Target: beta-ketoacyl synthase N-terminal domain-containing protein from Paenibacillus

Target sequence: MKTELTFNVLYSGTRSGGENQSLVDIAIAQMEANRQWLTDLDVLVLCHHANTSHAERNCAKIRRALDLLDTLPLTLGHSGSQAFSHALSLLEWLMSGGEYRRAVCILADEEFGQNGLPLPVQENPLSIIEIMPL

Starting minibinder: MKRRYRIRIRIKMKPSDGDDDDSDKKKIEITIVEENKEEVYKAYLKVLEEIYENLSKIESVRIRRED

In silico complex, binder last:
Amino acid sequence: MKTELTFNVLYSGTRSGGENQSLVDIAIAQMEANRQWLTDLDVLVLCHHANTSHAERNCAKIRRALDLLDTLPLTLGHSGSQAFSHALSLLEWLMSGGEYRRAVCILADEEFGQNGLPLPVQENPLSIIEIMPL
Amino acid sequence: MKRRYRIRIRIKMKPSDGDDDDSDKKKIEITIVEENKEEVYKAYLKVLEEIYENLSKIESVRIRRED
Repeated sequence: MKTELTFNVLYSGTRSGGENQSLVDIAIAQMEANRQWLTDLDVLVLCHHANTSHAERNCAKIRRALDLLDTLPLTLGHSGSQAFSHALSLLEWLMSGGEYRRAVCILADEEFGQNGLPLPVQENPLSIIEIMPL
Repeated sequence: MKRRYRIRIRIKMKPSDGDDDDSDKKKIEITIVEENKEEVYKAYLKVLEEIYENLSKIESVRIRRED
């Protein structure tokens, strides 16, 4: 059985530790400035290392801000390369049936403390990736 | 007949800032072949980790998995 995926890096940046804006808010701003990324979008994946309630709230925030009511929202609670690999595996499975043809994956490598505030790190990478089957 | 598991990964790197670089040197191909499904997947995850660490330098990636 052959499975083929491609992805294109739409955005890659780093938030410094002194910035007030969350990675999710930065992602929304980037996608608003580049609404062509949202054309024909079947799946939105948020990879965000947060507890379940934070991830669900952030995913809903993204959907409302970008008017993505017809897009399948998915959240993954892992961070870093583990979240990336899990997102690719999930999308490979979803796209194998031919129904889902285009996804955008937001990799927001940010952790939160018990008080709900982001943990202090020097750099927080944010990547936005377009993923498609071939 | 023995079963082989193959993953082919083609990485297209972003162009340099404005230097006169040869764009053909910005492609990387990786082929993983093992008879053990777990070993091919472990190697694949290590490649994905390197891709993740270098997303700022990557334009696109194509992944083909053959089970």

Every structure and binding effect described here is a computational prediction, not a measurement.

## Mutant 1

Q: Summarise the predicted binding consequence of changing the binder's D17 to proline (D17P).

A: Essentially unaltered binding. This loop position makes no lasting contact with the target as aspartate or proline. The template, meaning the best design so far, remains the starting sequence.

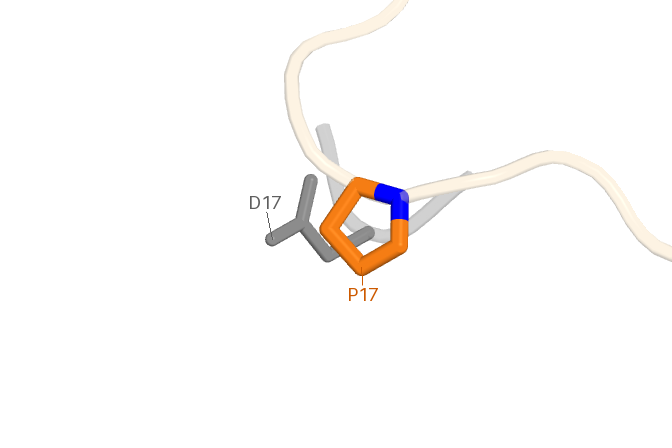
D17P, with no target residue near enough to draw; close-ups show old side chains in gray, new ones in orange and target residues in blue. These views use one predicted model apiece and draw its polar contacts as dashes; the text goes by what most predictions agree on, which may be fewer bonds.

## Mutant 2

Q: In which direction do L55V, R62S and I63S together push predicted binding?

A: Sharply downward, leaving no reliable bound structure. In the template, helix residue L55 grazes the target around F7 and V9. On the binder's third strand, R62 lies against target E4, T6 and L134 and forms a salt bridge with E4, while I63 shares a backbone hydrogen bond with target L5. Shrinking all three may remove too much interface, but no single change can be blamed. The template stands.

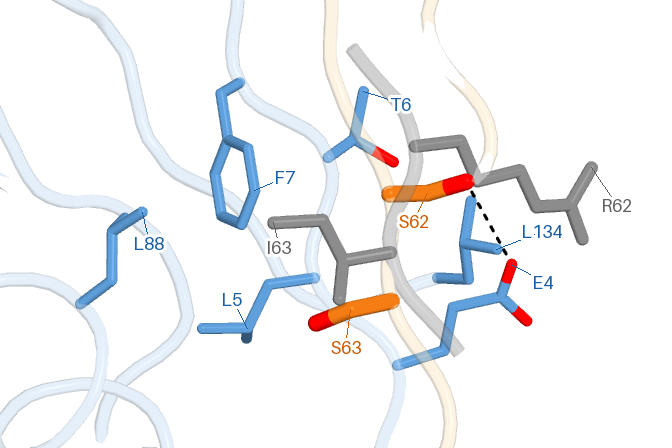
R62S and I63S, with target E4, L5, T6, F7, L88 and L134.

## Mutant 3

Q: Is R62K predicted to disrupt association with the target?

A: No, association is about the same. Lysine still touches target L134 but loses T6 and the salt bridge to E4, while binder V61 gains a backbone hydrogen bond to T6. The salt bridge therefore seems dispensable. The template keeps arginine.

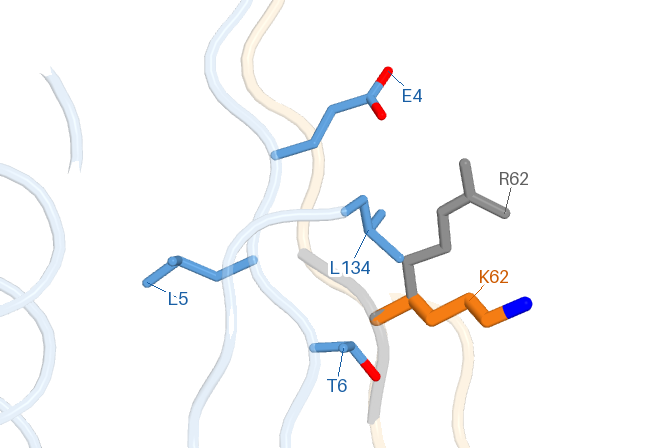
R62K, with target E4, L5, T6 and L134.

## Mutant 4

Q: Is predicted binding preserved, improved or reduced following D24S?

A: Preserved. Neither side chain at this loop position engages the target, so removing the charge appears to matter little. The change is not adopted.

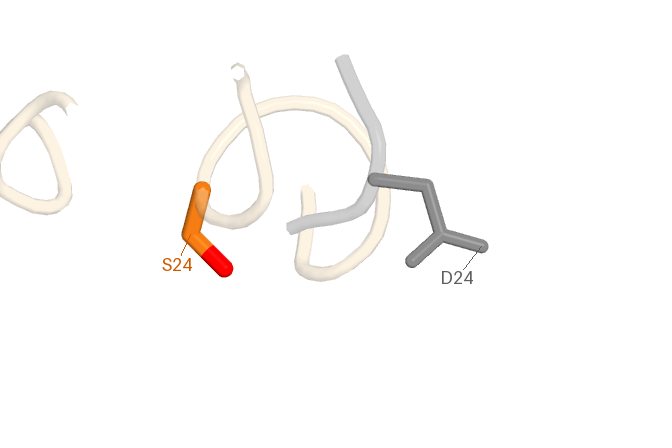
D24S, with the old binder laid onto the new pose and no target residue within drawing range.

## Mutant 5

Q: What's the predicted binding verdict on Y52F?

A: Very unfavorable: much weaker binding, with no dependable placement on the target. Y52 extends from the binder's helix to rest against target G80, S81, F84 and L107, and hydrogen-bonds to D109. Phenylalanine keeps the ring and lacks only the hydroxyl, suggesting that this site needs a polar tip on its aromatic partner. Y52 stays.

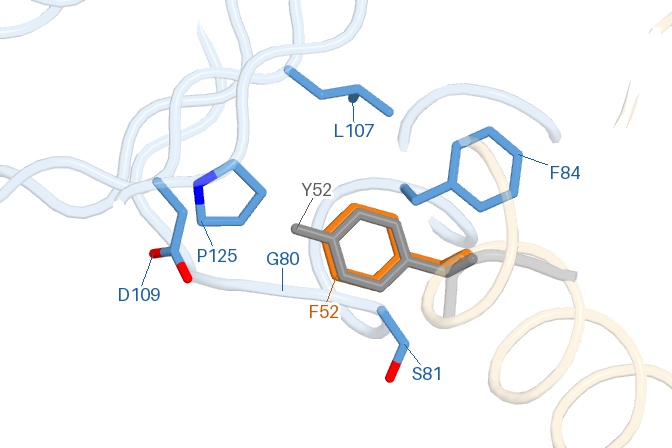
Y52F, with target G80, S81, F84, L107, D109 and P125.

## Mutant 6

Q: Summarise the predicted binding consequence of E49M.

A: Reduced binding. Methionine at this helix position touches target S81 just as glutamate does, and binder V61 gains a backbone hydrogen bond to T6. These contacts do not explain the loss, though a polar side chain may better suit the neighboring serine. E49 stays.

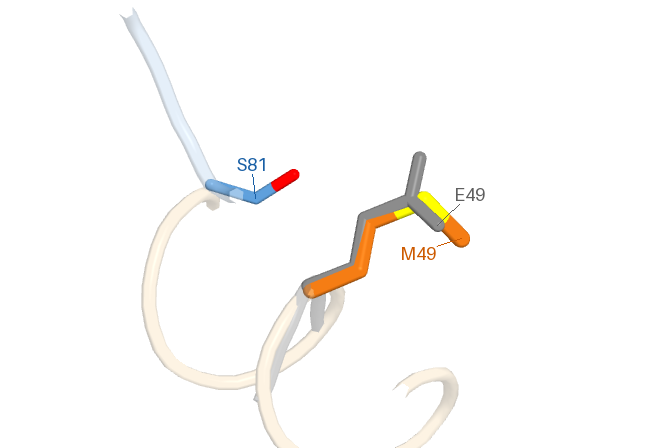
E49M, with target S81.

## Mutant 7

Q: In which direction does L48F push predicted binding?

A: Downward. Leucine sits against F84, S85 and L88 on the target's helix. Phenylalanine keeps these partners and also reaches S81, but binder I51 loses contact with F84. The larger ring may be too bulky for the two helices to fit together well. The template keeps leucine.

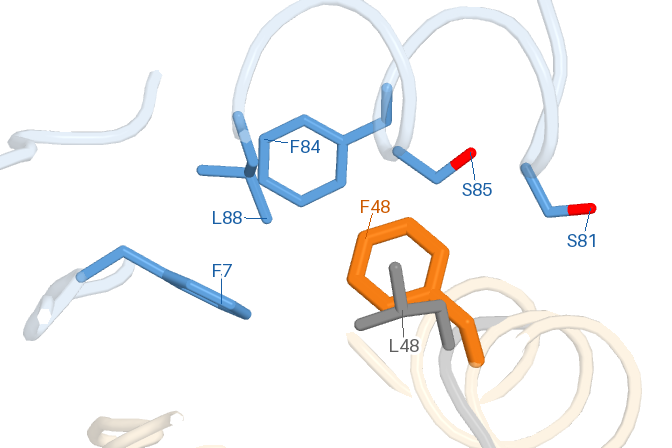
L48F, with target F7, S81, F84, S85 and L88.

## Mutant 8

Q: Are Y41E, V61F and R62Y together predicted to disrupt association?

A: No, association is promoted. On the third strand, F61 retains valine's backbone hydrogen bond and side-chain contact with target F7, and also reaches target F84. Y62 replaces the salt bridge to target E4 with a hydrogen bond and still touches L134, though no longer T6. On the helix, E41 gives up tyrosine's faint contact with target S89.

Elsewhere, binder I63 now meets F7, while I51 leaves F84. A richer hydrophobic cluster is a plausible cause, but this mutant cannot apportion the credit. All three changes enter the template.

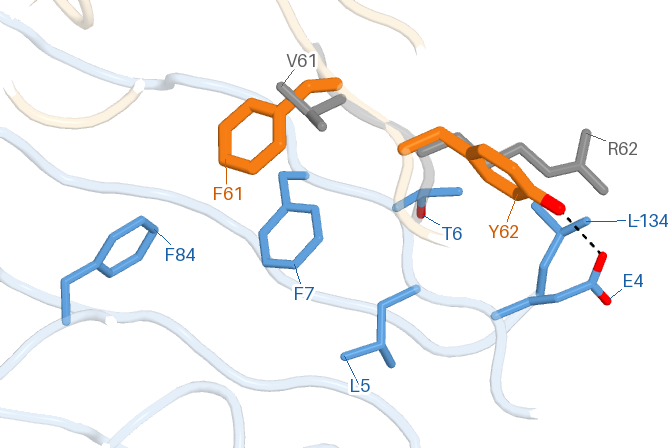
R62Y and V61F, with target E4, L5, T6, F7, F84 and L134.

## Mutant 9

Q: Is predicted binding preserved, improved or reduced following R10D?

A: Improved. Neither residue at this first-strand position has a stable target contact. Binder I58 comes to rest against target V9, and binder R64 loses its salt bridge with E4. The effect is presumably indirect, and the contacts offer no clear cause. D10 joins the template.

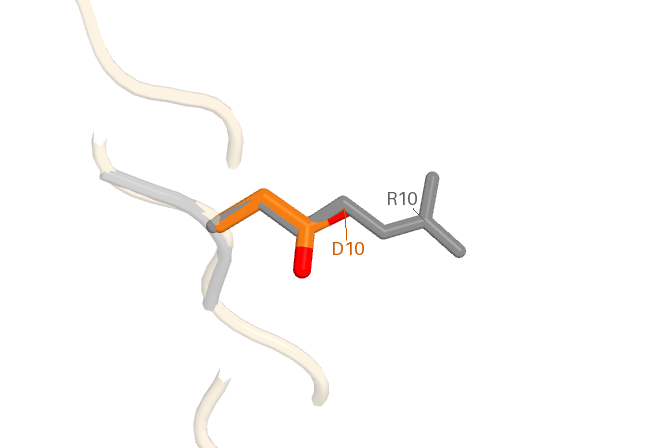
R10D, with no target residue close enough to show.

## Mutant 10

Q: What's the predicted binding verdict on E50F?

A: Unfavorable: weaker binding. This helix position stays clear of the target with either side chain, and binder I58 slips away from target V9. The hydrophobic ring finds no partner on the target, and replacing glutamate may subtly disturb the binder. E50 stays.

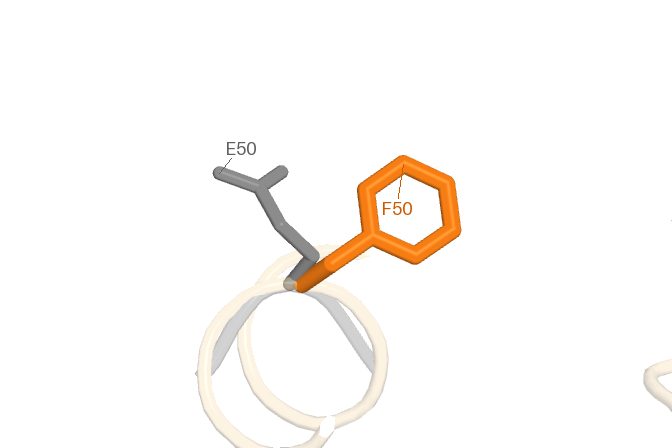
E50F, with no target residue in range.

## Mutant 11

Q: Summarise the predicted binding consequence of combining L48Y, E49G and F61Y.

A: Greatly reduced binding, with no trustworthy model of the complex. In the template, L48 and E49 lie against the target's helix, and F61 touches target F7 and F84. Y48 adds bulk where phenylalanine already fares poorly, glycine tends to destabilise helices, and Y61 brings a hydroxyl into a hydrophobic patch. Any of these could contribute, and none is kept.

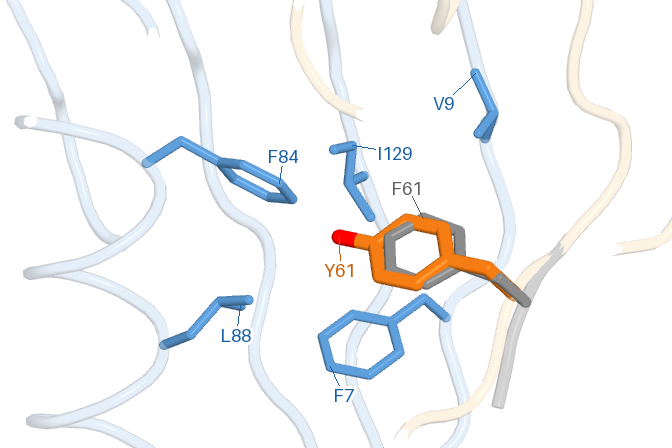
F61Y, with the variant laid onto the earlier design's pose beside target F7, V9, F84, L88 and I129.

## Mutant 12

Q: In which direction does the reversion F61V push predicted binding?

A: Downward. Valine preserves the backbone hydrogen bond and side-chain contact with target F7 but cannot reach F84. Binder I63 also loses F7, and I58 loses V9. This isolates a contribution from F61, whose ring probably helps by bridging phenylalanines on the target's strand and helix. F61 stays.

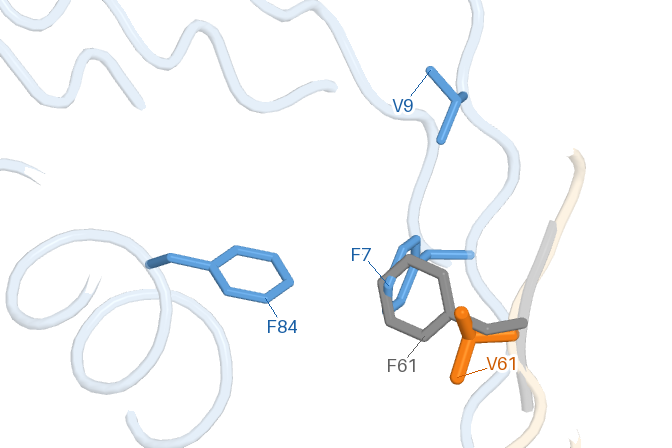
F61V, with target F7, V9 and F84.

## Mutant 13

Q: Is V47A predicted to disrupt association?

A: No, association is promoted. Neither residue at this helix position holds a target contact, and binder I58 even loses touch with target V9, so the contacts do not account for the gain. Alanine favors helices more than valine does and may steady the binder's fold. A47 enters the template.

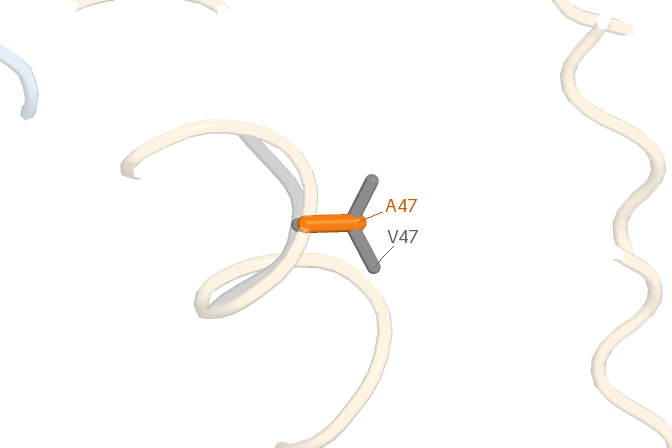
V47A, with no target residue near enough to appear.

## Mutant 14

Q: Is predicted binding preserved, improved or reduced following I63V?

A: Reduced, and by a wide margin. Like isoleucine, valine makes a backbone hydrogen bond with target L5 and touches F7. Binder Y44 even gains a hydrogen bond to target E92, and L48 gains contact with F84. The contacts leave the drop unexplained, though isoleucine's extra carbon may fill space that valine leaves empty. I63 stays.

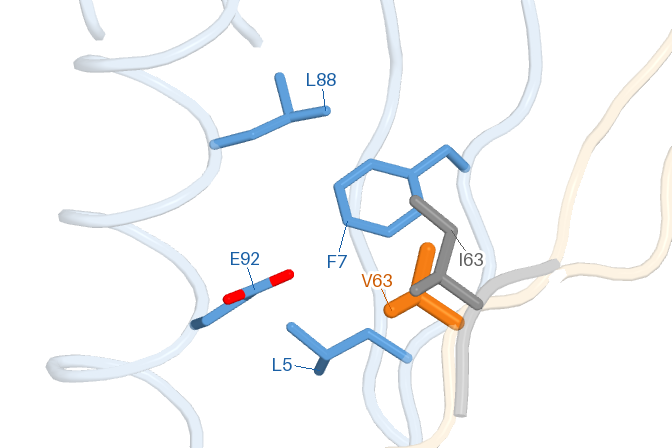
I63V, with target L5, F7, L88 and E92.

## Mutant 15

Q: What's the predicted binding verdict on Y44E?

A: Unfavorable: weaker binding. From the binder's helix, tyrosine lightly brushes target L88 and E92, whereas glutamate makes no lasting contact. A negative charge is probably a poor neighbor for both a leucine and another glutamate. The template keeps Y44.

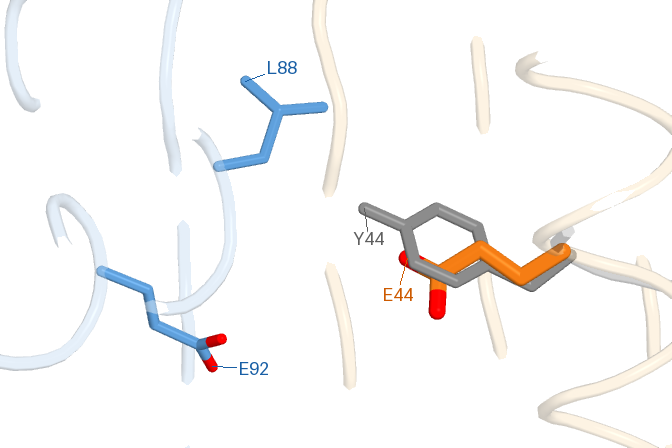
Y44E, with target L88 and E92.

## Mutant 16

Q: Summarise the predicted binding consequence of S60D, I63V and R64H together.

A: Greatly reduced binding, and no convincing bound arrangement. All three lie on the third strand, where S60 touches target N8, I63 meets L5 and F7, and R64 lies against E4 and the like-charged K2. Since I63V alone is predicted to be very damaging, little can be concluded about the other two changes. The template stands.

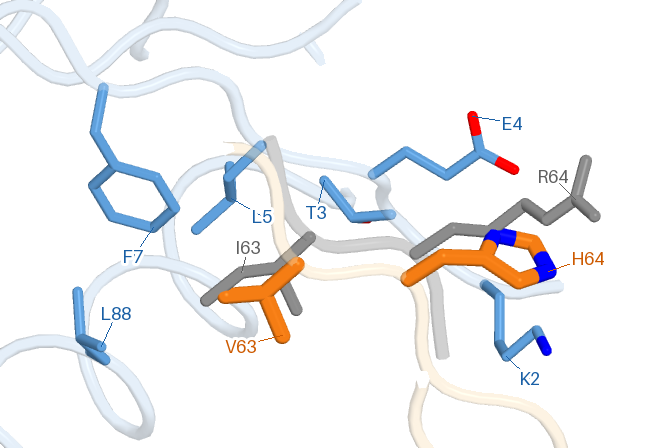
I63V and R64H, with target K2, T3, E4, L5, F7 and L88.

## Mutant 17

Q: In which direction does I7T push predicted binding?

A: Nowhere much; it stays put. This first-strand position has no persistent target contact either way, and threonine shares isoleucine's branched, strand-friendly shape. The change is not adopted.

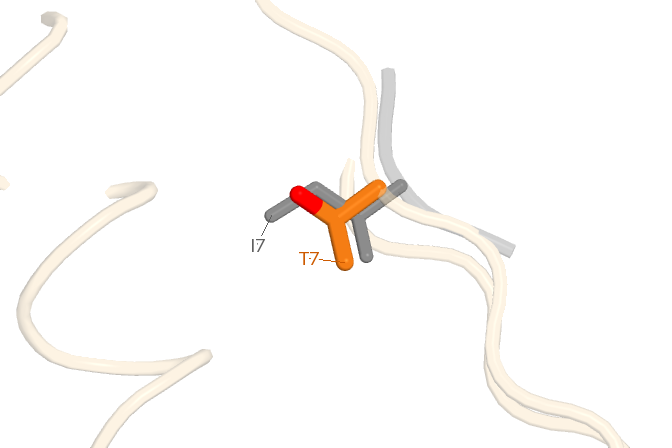
I7T, with no target residue nearby to draw.

## The design and its target

The best design is mutant 13, which carries R10D, Y41E, V47A, V61F and R62Y. It is predicted to bind far better than the starting minibinder, with a confidently modelled interface.

Final sequence: MKRRYRIRIDIKMKPSDGDDDDSDKKKIEITIVEENKEEVEKAYLKALEEIYENLSKIESFYIRRED

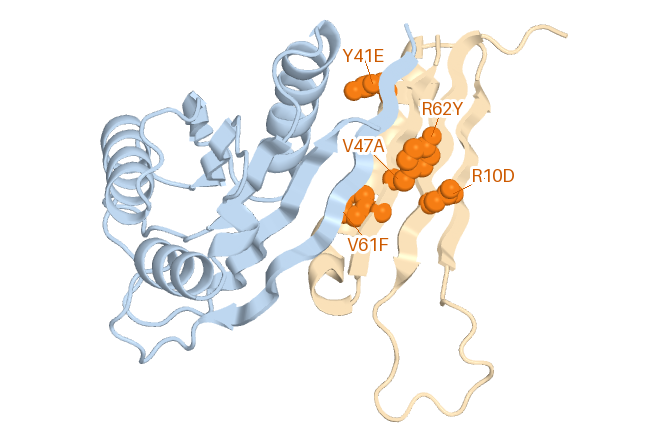
The final complex, with the target in pale blue, the binder in pale orange and side chains that differ from the start as orange spheres.

The predictions favor a binder that pairs a strand with the target's N-terminal strand and lays a helix against the target's helix. Backbone hydrogen bonds join binder E59, F61, I63, R65 and D67 to target V9, F7, L5, T3 and M1 respectively, and binder R65 adds a salt bridge to target E92.

On the binder's strand, the favored side chains are phenylalanine at 61, spanning target F7 and F84, and isoleucine at 63, against F7. Position 62 needs no positive charge, and tyrosine there meets target E4 and L134. On the binder's helix, the predictions favor tyrosine at 44, leucine at 48, glutamate at 49 and tyrosine at 52. The Y52 hydroxyl appears important, although its hydrogen bond to target D109 is absent from the final model. Away from the interface, binder D10 and A47 are predicted to help for uncertain reasons.

The changes they disfavor are smaller side chains at binder positions 61 and 63, an aromatic ring at 48 or 50, methionine at 49, an acid at 44 and loss of the hydroxyl at 52.